The target is an AlpA family phage regulatory protein from Pseudomonadota.

Target sequence: MSESVTPALKPGDRFIRRDEVQRLTGLSRSSIYARNQHDPDWPKPISLGPNTVAWIESEVLAWASRQIARARRTA

Starting minibinder sequence: SDEELKELKKNALMLAFAHGPAAMKQVKEMDKKLKKIKDAEKVYDLYENWRNKKGKKILEADPDFTEDDMKEYKRLTKKFEKSYKKAQ

The two are predicted to dock like this:
Amino acid sequence: MSESVTPALKPGDRFIRRDEVQRLTGLSRSSIYARNQHDPDWPKPISLGPNTVAWIESEVLAWASRQIARARRTA
Amino acid sequence: SDEELKELKKNALMLAFAHGPAAMKQVKEMDKKLKKIKDAEKVYDLYENWRNKKGKKILEADPDFTEDDMKEYKRLTKKFEKSYKKAQ
């Protein structure tokens, strides 16, 4: 009998934890969690447990790409 | 002054956010209450009461909390305490 099976992430995707999000974005711990509340463009974390969350790596990188694009957009 | 009170509130919120994902609903409620407070002592008490009642337990239960996170938490705590002294 198949137990609960999480679908595989797309190629190039993985779950990353908050420390990896910090390494990828340069954001502080408190800033990351504040963005969960206040930034609709920030990728919503996936709950893995009561005080355990993860992000999808490609979603974090997509957010970073949008920030670069916004910063380099000409008027 | 109003500027010192604003800084104190900001520091309280950022320190509260540092408690991790299980705190987020409570931090949202804290933010709403802080908007109406004009007394630095009441800001300090709101945060400290929450930390003592709930925040410590949330932090202790966070499996992602690292030694580097503790260093950041201590820095935020000092910043909060310093801003309280200025706002008194």

Every structure and every change in binding described here is a computed prediction, not a measurement.

Q: Binder A61, in helix 3, only grazes target N51. What does the larger side chain of A61L do?

A: Predicted binding is greatly reduced, and the starting sequence remains the working design. The candidate cannot be placed reliably on the target, so its contacts are unknown. Leucine may need more room than this position offers.

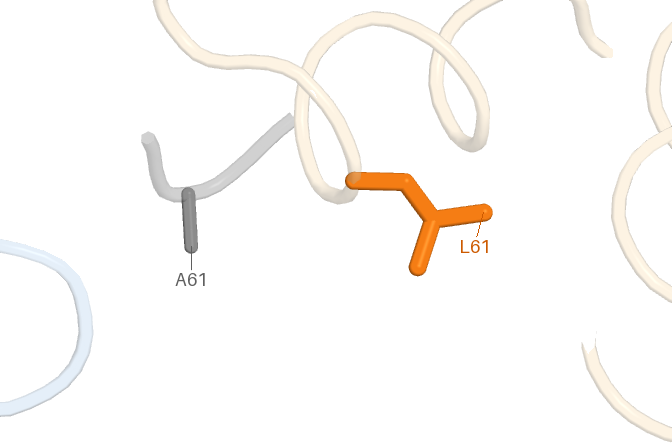
A61L is laid onto the earlier design's pose, with the old side chain gray and the new one orange; target residues, blue in the close-ups, are too distant to appear here. Only one of the repeated predictions is pictured each time, with dashes for its possible hydrogen bonds; the text goes by what most predictions agree on, which may be fewer bonds.

Q: Binder E29, in helix 2, has no lasting contact with the target, while the loop residue F65 rests against target R29. What follows from E29K with F65M?

A: Predicted binding is improved, and both substitutions enter the working design. Binder K29 still has no regular partner, and M65 lies against target R29 as phenylalanine did. The contacts do not explain the gain, and neither substitution can be credited alone.

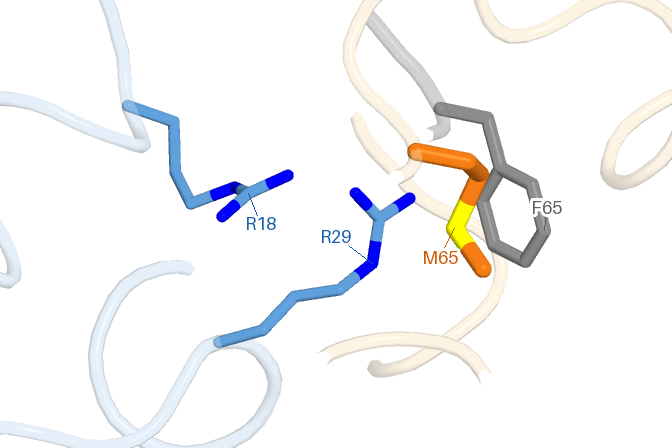
F65M is shown with target R18 and R29.

Q: In the working design, E72 in helix 4 hydrogen bonds to the backbone of target R29 and S30, and also to the S30 side chain. How does E72R fare?

A: It leaves predicted binding sharply reduced and is discarded. No dependable bound arrangement emerges. Glutamate can accept hydrogen bonds from backbone NH groups and a serine hydroxyl, whereas the arginine side chain is a donor. The substitution probably breaks those bonds while bringing positive charge close to target R29.

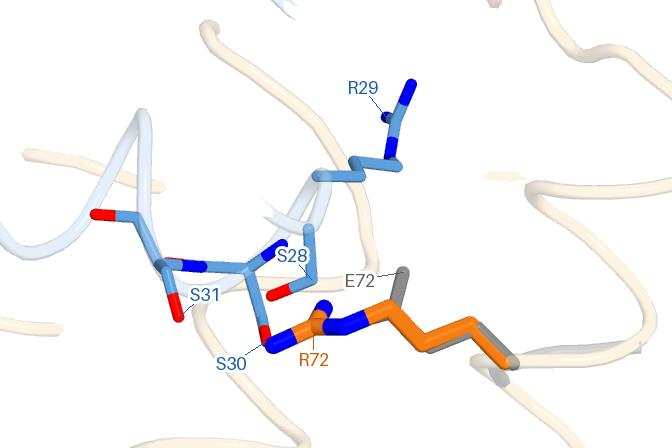
E72R is overlaid on the earlier design's pose beside target S28, R29, S30 and S31.

Q: Binder F17, in helix 1, lies against target S30, Y33, A34 and Q37. The binder's loop residue G20 brushes target R29 and Y33, and its E72 hydrogen bonds to target R29 and S30. What happens with F17G, G20I and E72Y together?

A: Predicted binding is reduced by a wide margin, so the working design stands. The complex is too uncertain to read. Removing an aromatic ring, putting a branched side chain in a loop and losing the glutamate's charge could each contribute.

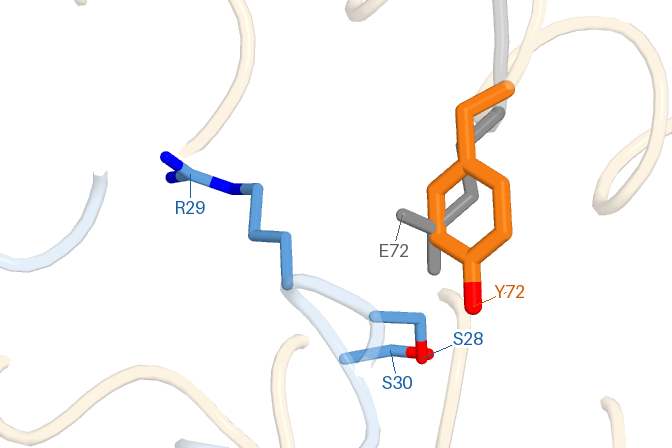
E72Y, placed on the earlier design's pose, appears with target S28, R29 and S30.

Q: Binder M65 leans on target R29, and binder E72 bonds to the target backbone at R29 and S30. What if M65E adds an acid at one site while E72N removes it from the other?

A: The pair is rejected, with predicted binding strongly reduced and no trustworthy placement on the target. Asparagine is neutral and shorter than glutamate, so it may fail to reach the same partners. If so, an acid at binder position 65 does not compensate, and it could carry its own cost.

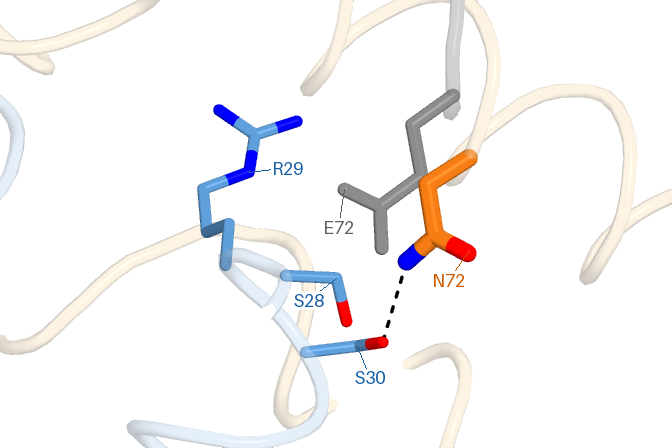
E72N is drawn next to target S28, R29 and S30.

Q: Binder A18, in helix 1, makes a backbone hydrogen bond to target R29. What is the effect of A18E?

A: Predicted binding is greatly reduced, and the substitution is dropped. The candidate finds no convincing position on the target. An acid near an arginine looks attractive, but a salt bridge needs suitable geometry. This glutamate may instead be partly buried, or too close to the binder acids already around target R29.

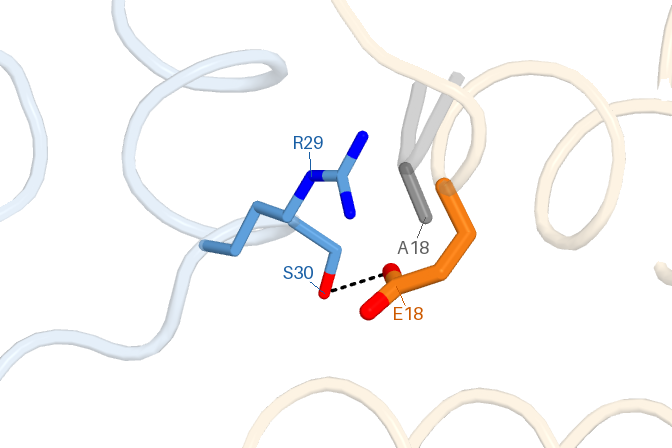
A18E is seen with target R29 and S30.

Q: Binder A18 still offers target R29 its backbone hydrogen bond. What is the effect of A18F?

A: Predicted binding is improved, and F18 joins the working design. It keeps the backbone bond and now also presses against target R29. Binder E72 gains close contact with that arginine too, while binder M65 loses it. An aromatic ring can lie along an arginine's chain or flat guanidinium group without adding charge, which may explain why phenylalanine helps where glutamate does not.

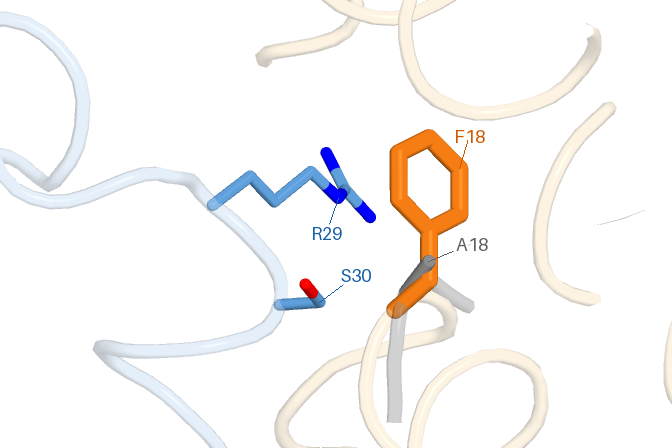
A18F is seen with target R29 and S30.

Q: In helix 2, binder A22 sits against target N51, and binder M24 skims target Y33 and Q37. Binder E72 touches target S28 and R29 and hydrogen bonds to R29 and S30. How do A22Q, M24V and E72L perform together?

A: Predicted binding is much reduced, and none is kept. Binder Q22 only brushes target N51, V24 hardly reaches target Q37, and L72 has no persistent partner. Binder D69 also stops lying against target R29. Leucine's side chain cannot hydrogen bond, a likely source of the loss, although the helix 2 substitutions may share the blame.

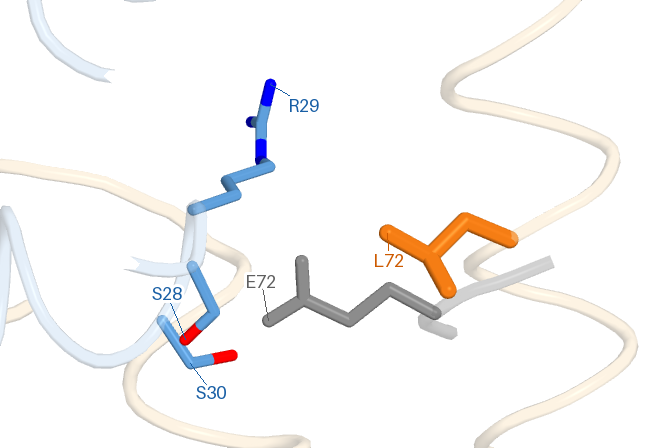
E72L is shown alongside target S28, R29 and S30.

Q: Binder P21, in helix 2, nestles against target Y33 and V53. The binder's loop residue D64 forms a salt bridge with target R17 and a backbone hydrogen bond to target R18. What comes of P21G with D64G?

A: Predicted binding is steeply reduced, so both original residues stay. The model gives no reliable complex. The glycines remove a nonpolar ring and a negative charge, and they probably loosen the backbone as well; these effects cannot be separated here.

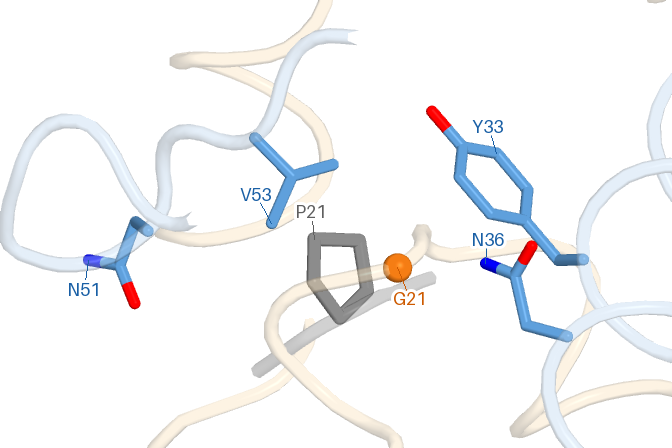
P21G appears among target Y33, N36, N51 and V53.

Q: Binder F17 now contacts target Y33, A34, Q37 and H38, and binder M24 lightly meets target Y33 and Q37. Binder E41, in helix 3, has no consistent target contact. What do F17Y, M24E and E41R bring?

A: Together they give improved predicted binding, and all are carried forward. Y17 gives up target Y33, stays against A34, Q37 and H38, and adds a hydrogen bond to H38. E24 settles against target Q37, binder M14 gains a backbone hydrogen bond to target S30, and R41 remains without a steady partner. The tyrosine hydroxyl and the glutamate plausibly suit this polar end of the target helix, but no substitution is tested alone.

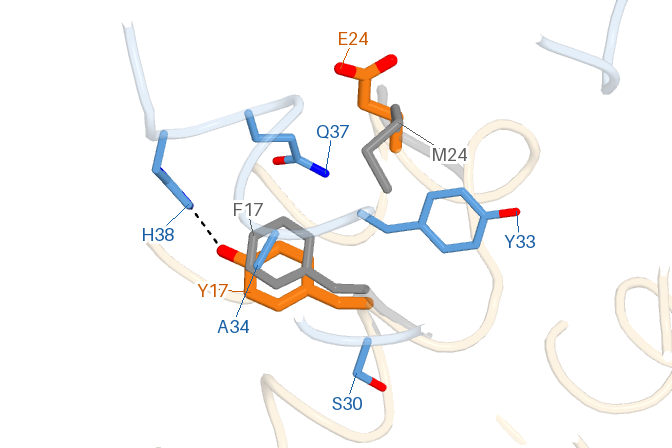
F17Y and M24E are shown with target S30, Y33, A34, Q37 and H38.

Q: Binder G20 is just within reach of target Y33, E24 rests on target Q37, and E72 hydrogen bonds to target R29 and S30. Where do G20V, E24A and E72N lead?

A: They lead to greatly reduced predicted binding and are set aside. How the candidate would sit on the target is unresolved. Asparagine may again be a poor stand-in for glutamate, but valine could also strain the loop, and alanine offers target Q37 less surface.

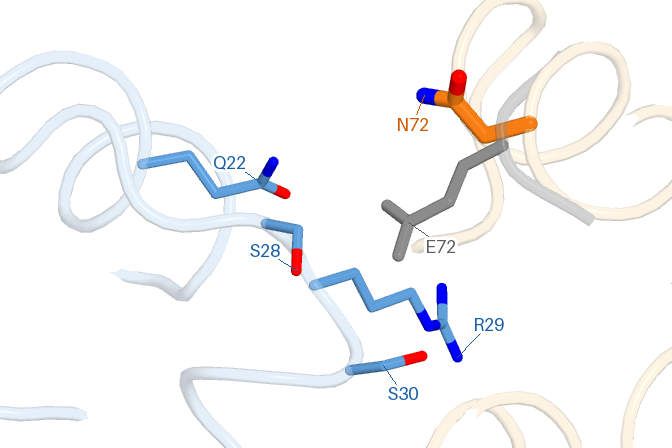
E72N is pictured with target Q22, S28, R29 and S30.

Q: The binder's loop residue D62 forms a salt bridge with target R29. Binder D69, in helix 4, lies against that arginine and forms salt bridges with it and with target R18. What results from D62L with D69E?

A: Predicted binding is heavily reduced, and the aspartates are retained. E69 preserves the salt bridges, but L62 scarcely meets target R29. Binder D64 loses its bonds to target R17 and R18, and binder M14 loses its bond to target S30, although binder P21 gains contact with target N51. Removing one acid and lengthening another may shift the binder enough to disturb other contacts.

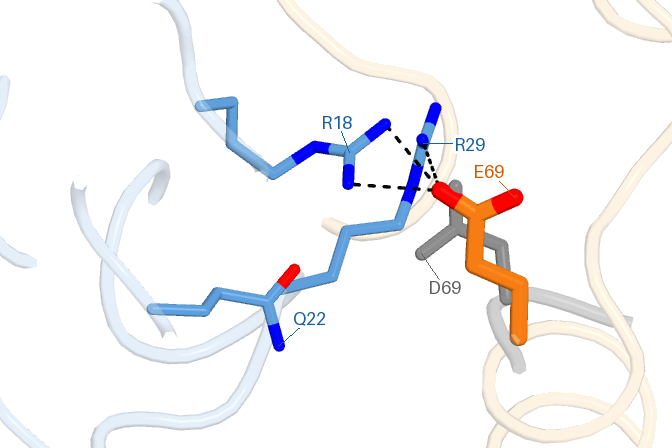
D69E is drawn with target R18, Q22 and R29.

Q: Binder F18 lies along target R29 and makes a backbone hydrogen bond to it, while binder P21 fits against target Y33 and V53. How does a candidate with F18Y and P21Q compare?

A: Its predicted binding is greatly reduced, and it is not adopted. Yet the new residues keep those contacts, and Q21 adds a hydrogen bond to target N36, so the contacts do not account for the result. Losing proline's rigidity or partly burying new polar groups might be responsible.

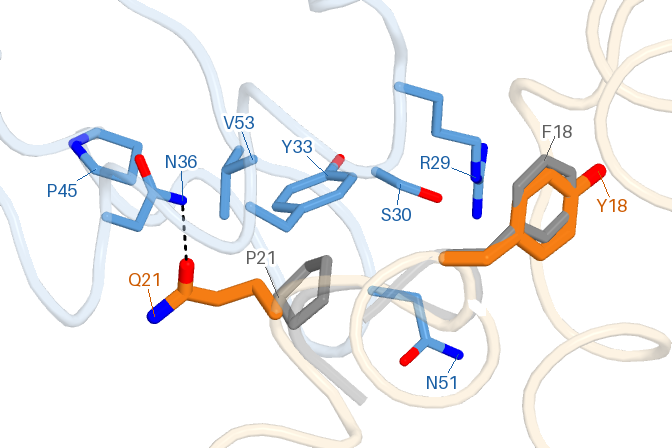
P21Q and F18Y are shown with target residues including R29, Y33, N36 and V53.

Q: Binder D69 pairs its charge with target R18 and R29 and sits close against the latter. What does D69F do on its own?

A: Predicted binding is sharply reduced, and D69 stays. The candidate has no well-defined position on the target. Phenylalanine can lie against arginine, as it does at binder position 18, but it cannot form salt bridges. This site probably needs the negative charge and may also lack room for a ring.

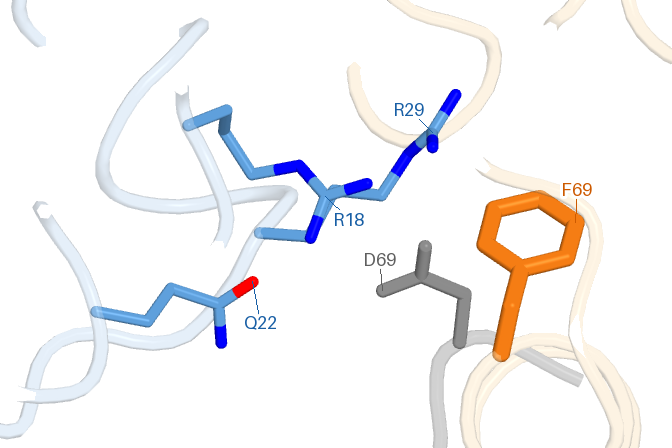
D69F is superimposed on the earlier design's pose near target R18, Q22 and R29.

Q: Binder Y17 touches target A34, Q37 and H38 and hydrogen bonds to H38, while its neighbor F18 covers target R29. What happens with Y17H and F18A?

A: Predicted binding is strongly reduced, leaving the working design as it is. H17 meets target S30, Y33, A34 and Q37 but not H38, and A18 keeps only the backbone bond to target R29. Binder H19 gains a backbone bond to that arginine. However, binder M14 and E72 lose backbone hydrogen bonds involving target S30, and binder K28 leaves target Q37. Undoing the helpful A18F probably contributes, and losing the bond to target H38 may add to the cost.

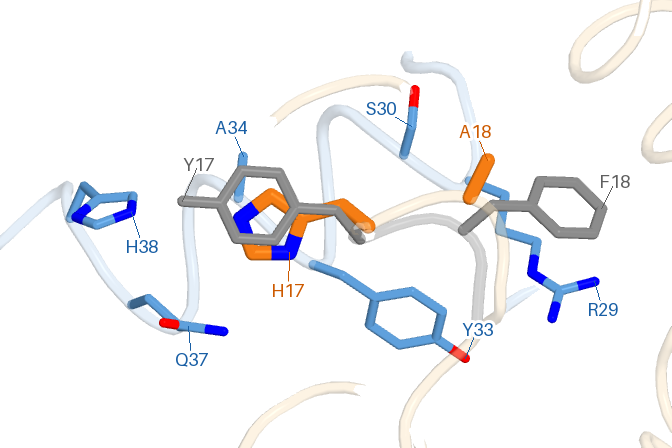
Y17H and F18A appear with target R29, S30, Y33, A34, Q37 and H38.

Q: With binder Y17 again bonded to target H38 and binder F18 against target R29, what do Y17M and F18A give?

A: Predicted binding is much reduced here too, and neither is kept. M17 contacts target Y33, A34 and H38 without the hydrogen bond, and A18 retains just its backbone bond. Binder H19 and M65 pick up contacts with target R29, while binder M14 loses its bond to target S30. Both candidates carrying F18A fare poorly, which fits a role for the F18 ring but leaves the separate cost of replacing Y17 unknown.

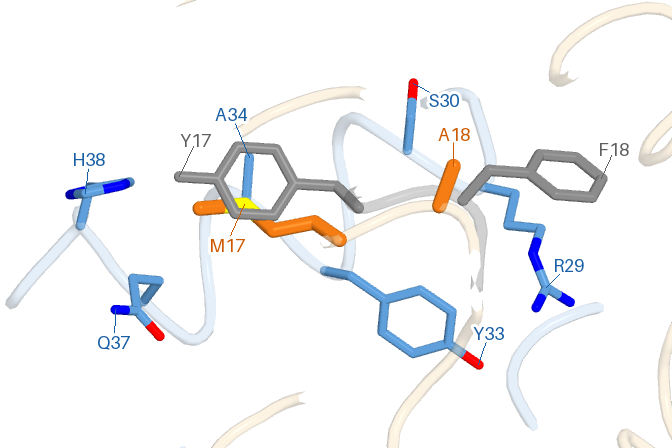
Y17M and F18A appear with target R29, S30, Y33, A34, Q37 and H38.

The best design overall carries F17Y, A18F, M24E, E29K, E41R and F65M. Its predicted binding is greatly improved over the start, and its interface is modelled with confidence.

Final sequence: SDEELKELKKNALMLAYFHGPAAEKQVKKMDKKLKKIKDARKVYDLYENWRNKKGKKILEADPDMTEDDMKEYKRLTKKFEKSYKKAQ

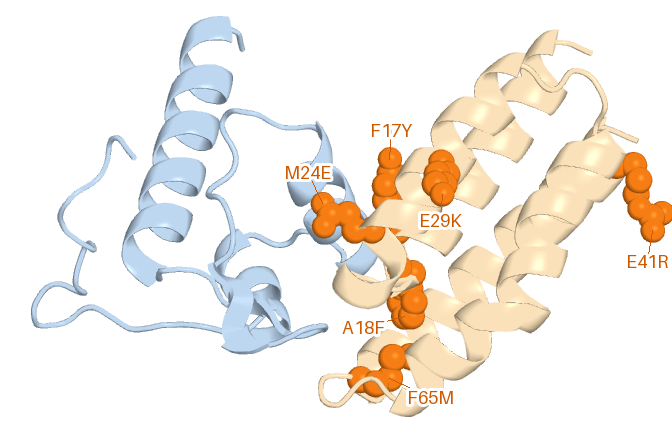
The whole final complex shows the target in pale blue and the binder in pale orange, with side chains that differ from the start as orange spheres.

The predictions favor a binder that meets this target's arginines with well-placed acids: D62 facing target R29, D64 facing target R17, and D69 bridging target R18 and R29. They also favor glutamate at binder position 72, bonding to target S30 and the backbone of R29. Every candidate that replaces it has much weaker predicted binding, although only E72R tests it alone.

Beside these acids, the preferred binder has phenylalanine at 18 against target R29, tyrosine at 17 reaching target H38, and proline at 21 against target Y33 and V53. The evidence for positions 17, 21, 62 and 64 comes only from combined substitutions. Binder M14 adds contact with target S30, A22 with target N51, and E24 and K28 with target Q37.

The predictions argue against removing the binder's interface acids, adding an acid at 18 or placing leucine at 61, and, less directly, against branched side chains at 20. Around target R29, they favor acids and an aromatic ring together, each in its own position.